Phe62 stands out on this putative transcriptional regulator from Cyanobacteriota: an aromatic residue in a hydrophobic patch with Leu48, Phe51 and Met55, surrounded by charged side chains. The binder is an antibody Fv, with its heavy chain (HC) and light chain (LC) each numbered sequentially. Residues marked HC or LC are the binder's, and the rest are the target's.

Target: METKRDQPLTLAQLRERANFTQAQLAVTMGVSVSTVSDWENGKKEPRLKHFRLLMEFLGCTFEELCEAFDQVKRR

Starting Fv: VH: EVQLQQSGPELVKPGASVKISCKASGYPFIRASINWMKQSPEKSLEWIGEIDPSDGETTDNQKFKAKATLTVDKSSSTAYMQLKSLTSEDSAVYYCARGWFDYWGQGTSVTVSS VL: DIVLTQSPASLAVSLGQRATISCRASESVVYQGSNFLQWYQQKPGQPPKVLIYAASRLKSGVPARFSGSGSGTDFSLNIHPVEEDDIAMYFCQQLKTDHMTFGGGTKLEIK

Here is the predicted structure of the unmutated complex.
Amino acid sequence: METKRDQPLTLAQLRERANFTQAQLAVTMGVSVSTVSDWENGKKEPRLKHFRLLMEFLGCTFEELCEAFDQVKRR
Amino acid sequence: EVQLQQSGPELVKPGASVKISCKASGYPFIRASINWMKQSPEKSLEWIGEIDPSDGETTDNQKFKAKATLTVDKSSSTAYMQLKSLTSEDSAVYYCARGWFDYWGQGTSVTVSS
Amino acid sequence: DIVLTQSPASLAVSLGQRATISCRASESVVYQGSNFLQWYQQKPGQPPKVLIYAASRLKSGVPARFSGSGSGTDFSLNIHPVEEDDIAMYFCQQLKTDHMTFGGGTKLEIK
Repeated sequence: METKRDQPLTLAQLRERANFTQAQLAVTMGVSVSTVSDWENGKKEPRLKHFRLLMEFLGCTFEELCEAFDQVKRR
Repeated sequence: EVQLQQSGPELVKPGASVKISCKASGYPFIRASINWMKQSPEKSLEWIGEIDPSDGETTDNQKFKAKATLTVDKSSSTAYMQLKSLTSEDSAVYYCARGWFDYWGQGTSVTVSS
Repeated sequence: DIVLTQSPASLAVSLGQRATISCRASESVVYQGSNFLQWYQQKPGQPPKVLIYAASRLKSGVPARFSGSGSGTDFSLNIHPVEEDDIAMYFCQQLKTDHMTFGGGTKLEIK
């Protein structure tokens, strides 16, 4: 019973749940792979338009994405 | 801690221009966009535009397109808004705010008097 | 543009009672099942501070006596119990479109 999730998913976990590699998501989003990596590592925050596209392509909610980005903002 | 420090109050005559600065600290400047807002004396808030400091790209409210120009200086971690052709209707407090509005500058009062 | 209409413009509430502030959008602020609506508190002489995002999610560090509800076009901010520290202006904001807009504000006073 090691993997009971009491915490929100990371962006990488949301992407993996939707069956995207970073490269596949980058192509779909019209951005570079380094942009996807930067979002996942908290080096860059997506703008509103990309935030909405992430919701669409990853099949996740605004709340899920906000929580994912809040996790990486803690440095 | 994250801080957005704005330049001081401006008292100017009609027809002048002002340039308001917003210096970011406590985070990597290019991580998040900078938004600018106008708050008139009646306390209403209006969004002016957004600038992405990584490439200088803006998204502007059409109402303010001729009035305001947004720029950044990455080397000083500072965003700027220039307001031109000032009239009394431009008298307001102007704010910068980070990306998703989680941190705001303290505001810059602009007073246009004849 | 999505117009946000707040009511009332001014509200006086006794300490310990409930304050309810309404925000109505001229069109839905829902995108893919989520409400793109935030609530702000602005104390005199200070910038706005985010209280609530996604219509109902409390921002970290905001007291639990603040809550948001509603969906689509009709939203409410509730403060219960009202405390003296809550004297402020309150604004809603929509972020559904790139041309984001704010409500006109509601002044909360203690009577």

All structures and effects of swaps here are inferred from computer predictions, not measured. Each step modifies the reference, meaning the best design so far, initially the starting Fv.

## Step 1: HC T59I, LC S34P

HC Thr59 grazes Arg47, while LC Ser34 hydrogen-bonds to Glu63 and the Phe62 backbone. For binding, these swaps presumably make the Fv inferior to the reference.

HC Ile59 rests against Arg47, which loses its salt bridge to HC Glu57. LC Pro34 meets Met55 and Phe62 but cannot donate serine's hydrogen bonds, a plausible cost.

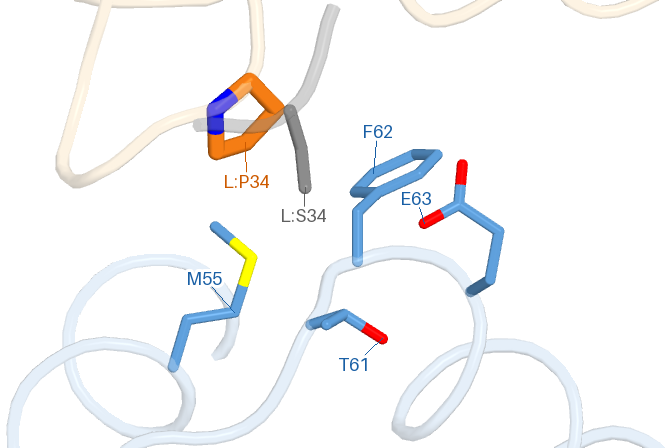
LC S34P near Phe62 and Glu63, with the old side chain gray, the new one orange and target residues blue. Each close-up shows one of several predicted models, with close polar atoms joined by dashes; the description keeps to bonds found in a majority of the models.

## Step 2: HC R31H/T58Y

HC Arg31 lies along Lys43 and Lys44, hydrogen-bonding to the Gly42 and Glu45 backbones; HC Thr58 has no steady contact. The variant is predicted to bind less strongly than the reference.

HC His31 keeps those bonds, and HC Tyr58 finds no partner. The HC Glu57 bridge to Arg47 disappears again, which may contribute.

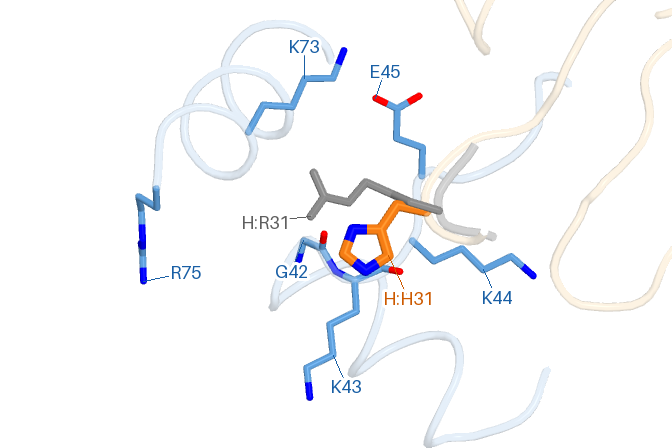
HC R31H beside Gly42, Lys43 and Glu45.

## Step 3: HC A32M, LC Q32P

HC Ala32 brushes Glu45, and LC Gln32 leans on Met55 and Glu56. Predicted binding after the swaps: reduced, tentatively.

HC Met32 contacts Glu45 more fully, but LC Pro32 gives up Glu56. Contacts also shift elsewhere, so a slight reseating of the Fv may be responsible.

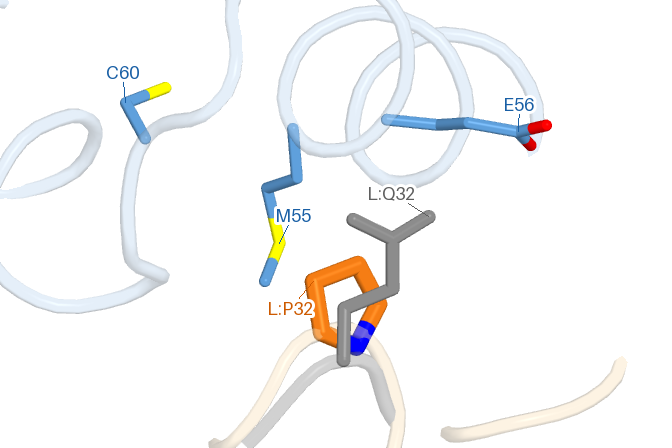
LC Q32P beside Met55 and Glu56.

## Step 4: HC R31Q/W100L

HC Arg31 borders Lys43 and Lys44. HC Trp100, in CDR-H3, covers Leu48, Phe51 and Phe62 and bonds to the Pro46 backbone. This Fv is predicted to outbind the reference and replaces it.

HC Gln31 preserves the backbone bonds, probably with less repulsion from the lysines, while HC Leu100 still reaches Phe51 and Phe62. Neither swap is tested alone.

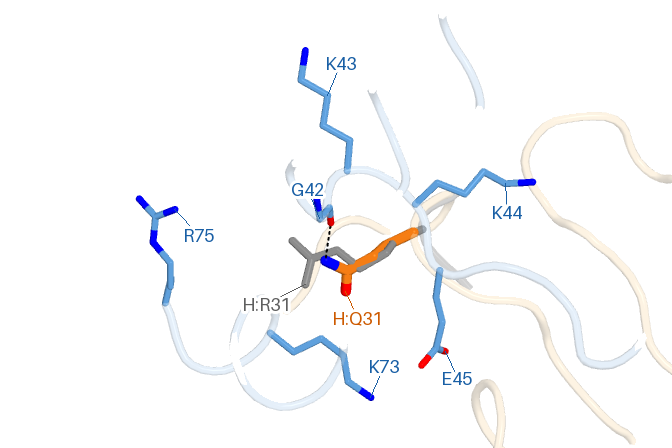
HC R31Q beside Gly42, Lys43, Lys44 and Glu45.

## Step 5: HC S54E, LC F36L

HC Ser54, in CDR-H2, hydrogen-bonds to Lys44; LC Phe36, in CDR-L1, touches Leu48, Arg52, Met55 and Phe62. In modelled binding, the pair is superior to the reference, so both swaps carry forward.

HC Glu54 forms a salt bridge with Lys44, despite nearby Asp38. LC Leu36 retains Arg52 and Phe62, and Arg52 gains hydrogen bonds with LC Tyr31 and LC Leu95. Charge pairing, a roomier fit or both could explain the gain.

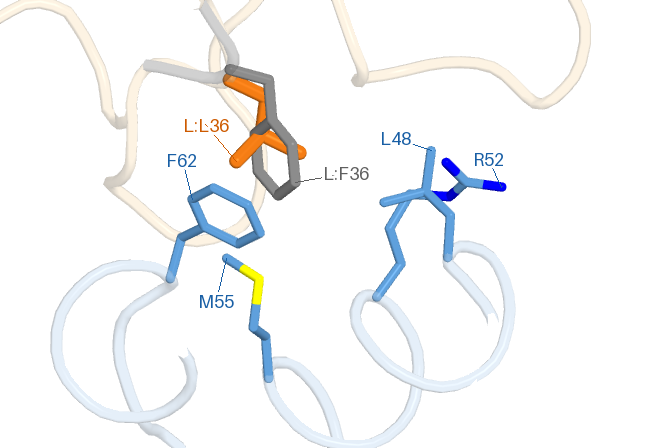
LC F36L among Leu48, Arg52, Met55 and Phe62.

## Step 6: HC P28S, LC Y31F

HC Pro28 makes no lasting contact. LC Tyr31 lies against Arg52 and Met55, bonding to Glu56 and the Arg52 backbone. The variant is expected to bind about as strongly as the reference, which stays.

HC Ser28 remains uninvolved. LC Phe31 loses the hydrogen bonds but keeps the packing, suggesting that the ring matters more than the hydroxyl.

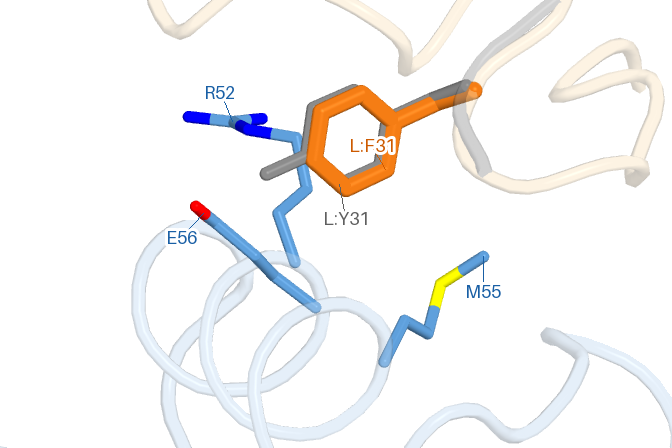
LC Y31F beside Arg52, Met55 and Glu56.

## Step 7: HC I30T, LC L36F

HC Ile30 skims Lys43 and Lys44, and LC Leu36 contacts Arg52 and Phe62. Computed binding after these swaps is tentatively reduced.

HC Thr30 stays peripheral. LC Phe36 regains Leu48 and Met55, yet LC Tyr31 loses its bond to Arg52. Together with step 5, this suggests that leucine fits better, although both comparisons include another swap.

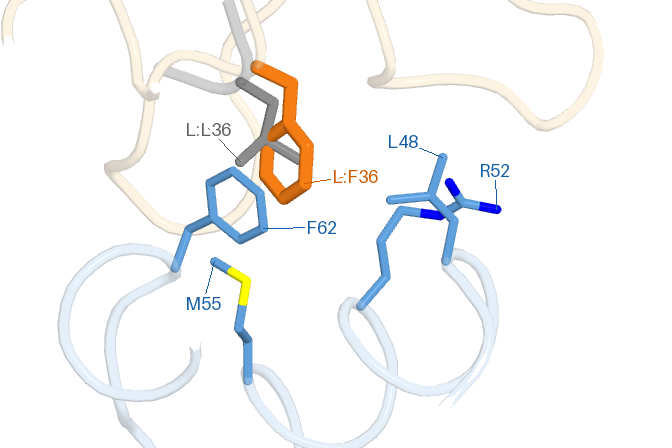
LC L36F among Leu48, Arg52, Met55 and Phe62.

## Step 8: HC T58D, LC S34W

HC Thr58 now just reaches Arg47; LC Ser34 bonds to Phe62 and Glu63. The Fv is predicted to underperform the reference by a wide margin.

HC Asp58 remains marginal. LC Trp34 trades the hydrogen bonds for contact with Met55 and Thr61, and HC Leu100 loses Phe62. The bulky indole probably pushes the surfaces apart.

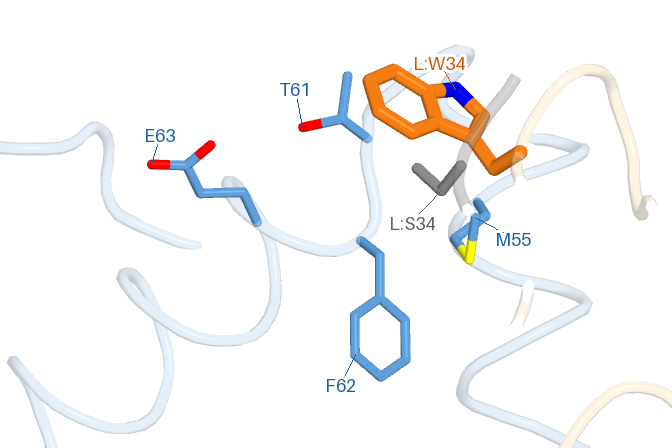
LC S34W near Met55, Thr61, Phe62 and Glu63.

## Step 9: HC R98Q, LC Q32Y

HC Arg98 sits near the similarly charged Lys73, while LC Gln32 touches Met55 and Glu56. The swaps presumably leave binding on par with the reference, and neither is kept.

HC Gln98 removes the like-charge pairing, but LC Tyr32 contacts only Glu56. The effects may be small or may cancel.

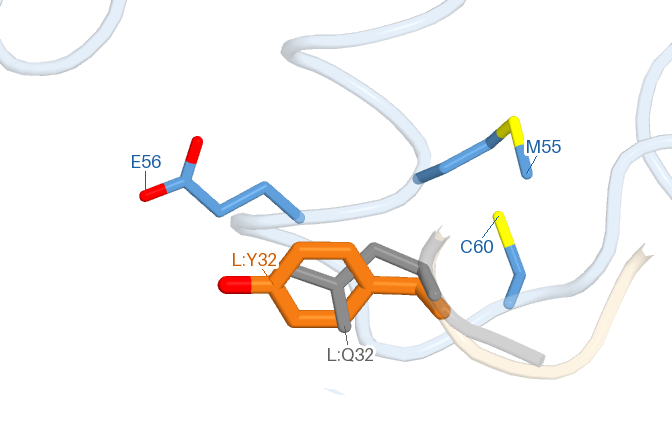
LC Q32Y beside Met55 and Glu56.

## Step 10: LC Y31F/S34P

LC Tyr31 hydrogen-bonds to Arg52 and Glu56, and LC Ser34 to Phe62 and Glu63. The variant is predicted to bind far less strongly than the reference.

No reliable arrangement of the complex emerges, so new contacts cannot be read. Proline is the likelier culprit, since LC Y31F is tolerated in step 6, though the combined loss of hydrogen bonds could matter.

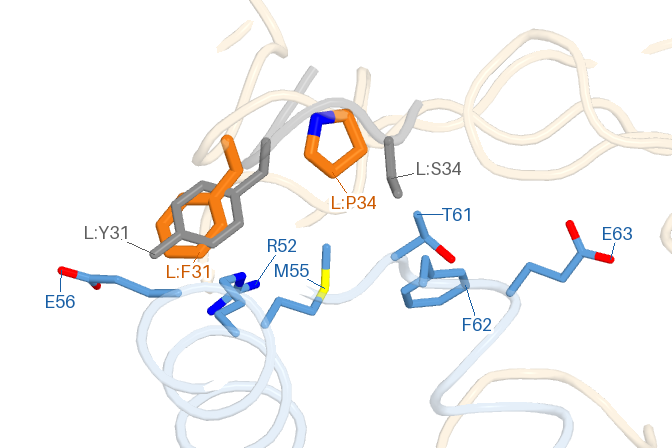
LC Y31F/S34P with Arg52, Glu56, Phe62 and Glu63.

## Step 11: LC L95I/D98I

In CDR-L3, LC Leu95 touches Leu48 and Phe62 and bonds through its backbone to Arg52, which also pairs with LC Asp98. Predicted binding: tentatively unchanged, so the reference stands.

LC Ile95 keeps only the hydrophobic contacts, and LC Ile98 hardly reaches Arg52. That salt bridge appears dispensable.

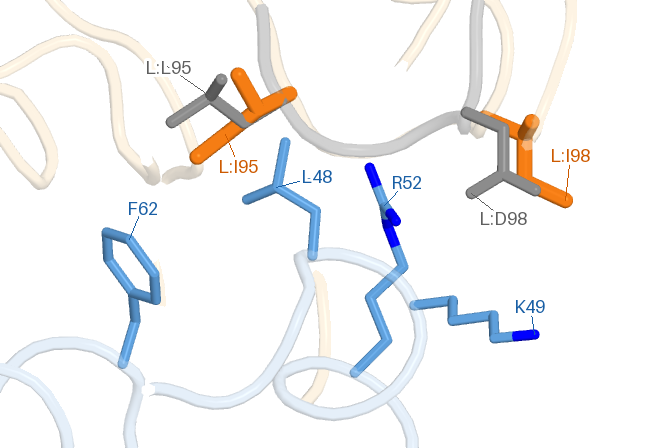
LC L95I/D98I near Leu48, Arg52 and Phe62.

## Step 12: HC E57D/L100W

HC Glu57 pairs with Arg47 and Lys49; HC Leu100 sits on Leu48, Phe51 and Phe62. This Fv matches the reference in modelled binding and is not adopted.

HC Asp57 preserves the salt bridges. HC Trp100 adds Glu45, Cys66, Phe69 and the Pro46 backbone bond without evident benefit, so leucine may already cover what matters.

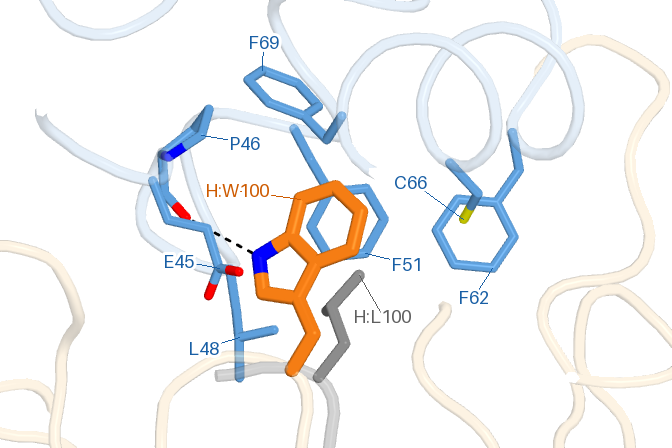
HC L100W among Pro46, Leu48, Phe51, Phe62 and Phe69.

## Step 13: LC S34M/R57H

LC Ser34 bonds to Phe62 and Glu63, while LC Arg57, in CDR-L2, touches Glu63 and pairs with Glu67. For binding, the swaps presumably make the Fv far inferior to the reference.

LC Met34 lies against Met55, Thr61 and Phe62 without hydrogen bonds, and LC His57 loses the salt bridge. Either loss could hurt on this acidic helix.

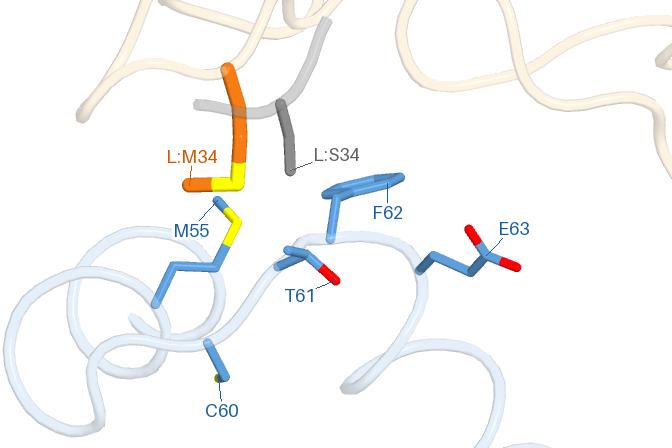
LC S34M near Met55, Thr61, Phe62 and Glu63.

## Step 14: HC E50D, LC D98V

HC Glu50 forms a salt bridge with Arg47, as LC Asp98 does with Arg52. The variant is computed to bind about as strongly as the reference, which is retained.

The shorter HC Asp50 still pairs with Arg47. LC Val98 largely lets go of Arg52, again suggesting that an acid there is optional.

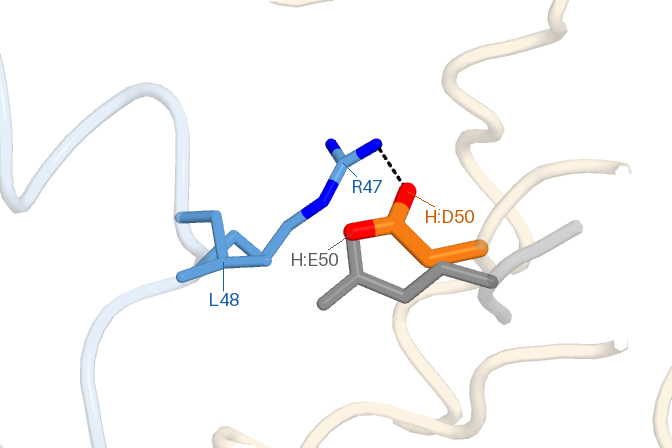
HC E50D beside Arg47 and Leu48.

## Step 15: HC Q31R, LC S34M

HC Gln31 contacts Gly42, Lys43 and Glu45, and LC Ser34 bonds to Phe62 and Glu63. Expected binding after the swaps: sharply reduced.

The Fv cannot be placed with confidence, so contacts offer no explanation. Earlier steps suggest that losing the serine and restoring a positive charge near the lysines could both contribute.

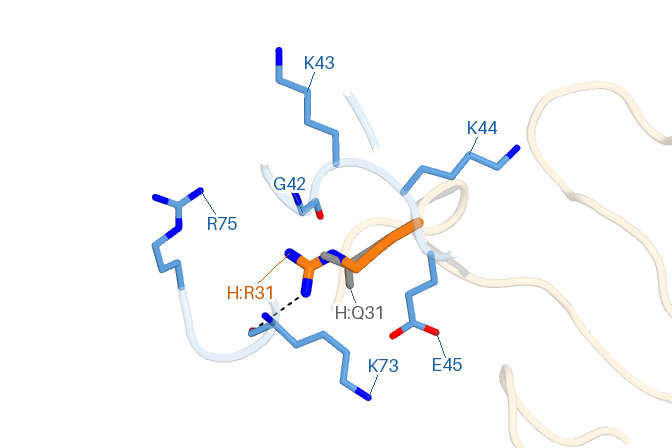
HC Q31R with Gly42, Lys43, Lys44 and Glu45.

## Step 16: HC I30D/A32R

HC Ile30 lightly contacts Lys43 and Lys44, and HC Ala32 grazes Glu45. The Fv is predicted to match the reference, so neither swap carries forward.

HC Asp30 gains a backbone hydrogen bond to Lys44. HC Arg32 pairs with Glu45 but approaches Lys73, which loses its bridge to HC Asp102, plausibly an even trade.

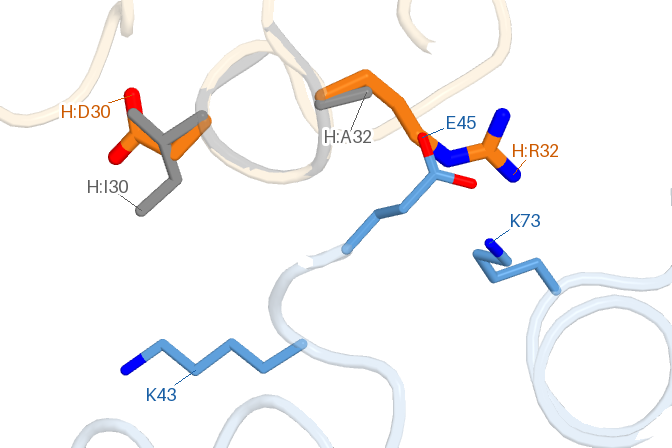
HC I30D/A32R near Lys43, Glu45 and Lys73.

## What the predictions favor

The best design comes from step 5 and carries HC R31Q/S54E/W100L and LC F36L. Its predicted binding is far better than the starting Fv's, with moderate confidence in the modelled interface.

Final Fv: VH: EVQLQQSGPELVKPGASVKISCKASGYPFIQASINWMKQSPEKSLEWIGEIDPEDGETTDNQKFKAKATLTVDKSSSTAYMQLKSLTSEDSAVYYCARGLFDYWGQGTSVTVSS VL: DIVLTQSPASLAVSLGQRATISCRASESVVYQGSNLLQWYQQKPGQPPKVLIYAASRLKSGVPARFSGSGSGTDFSLNIHPVEEDDIAMYFCQQLKTDHMTFGGGTKLEIK

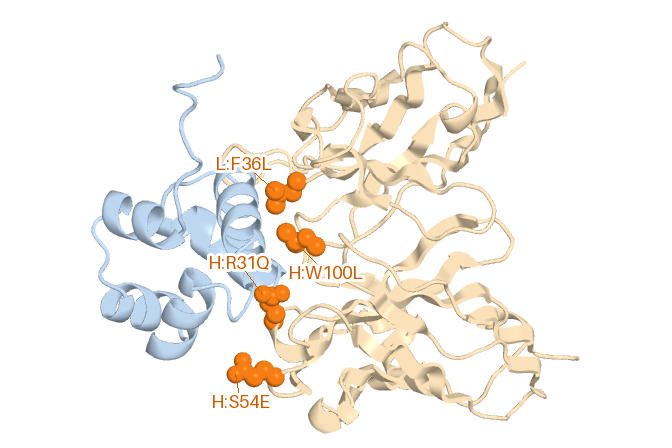
The final complex, with the target pale blue, the binder pale orange and side chains that differ from the start as orange spheres.

The clearest preference is for serine at LC 34, small and able to hydrogen-bond to Glu63 and the Phe62 backbone. Every variant with proline, tryptophan or methionine there fares worse, usually much worse, although each carries another swap.

Over the hydrophobic patch, the predictions favor nonpolar side chains without rewarding extra bulk. Leucine seems preferable to phenylalanine at LC 36, leucine suffices at HC 100, and leucine or isoleucine suits LC 95. At LC 31, either tyrosine or phenylalanine appears acceptable.

Facing Lys44, Arg47 and Lys49, the favored design has acids at HC 50, 52, 54 and 57, with neutral glutamine nearby at HC 31. Keep LC Arg57 opposite Glu67 as a precaution, whereas LC 98 can apparently do without its acid. Avoid arginine at HC 31, proline at LC 32 or 34, and added bulk that costs LC Ser34 its hydrogen bonds.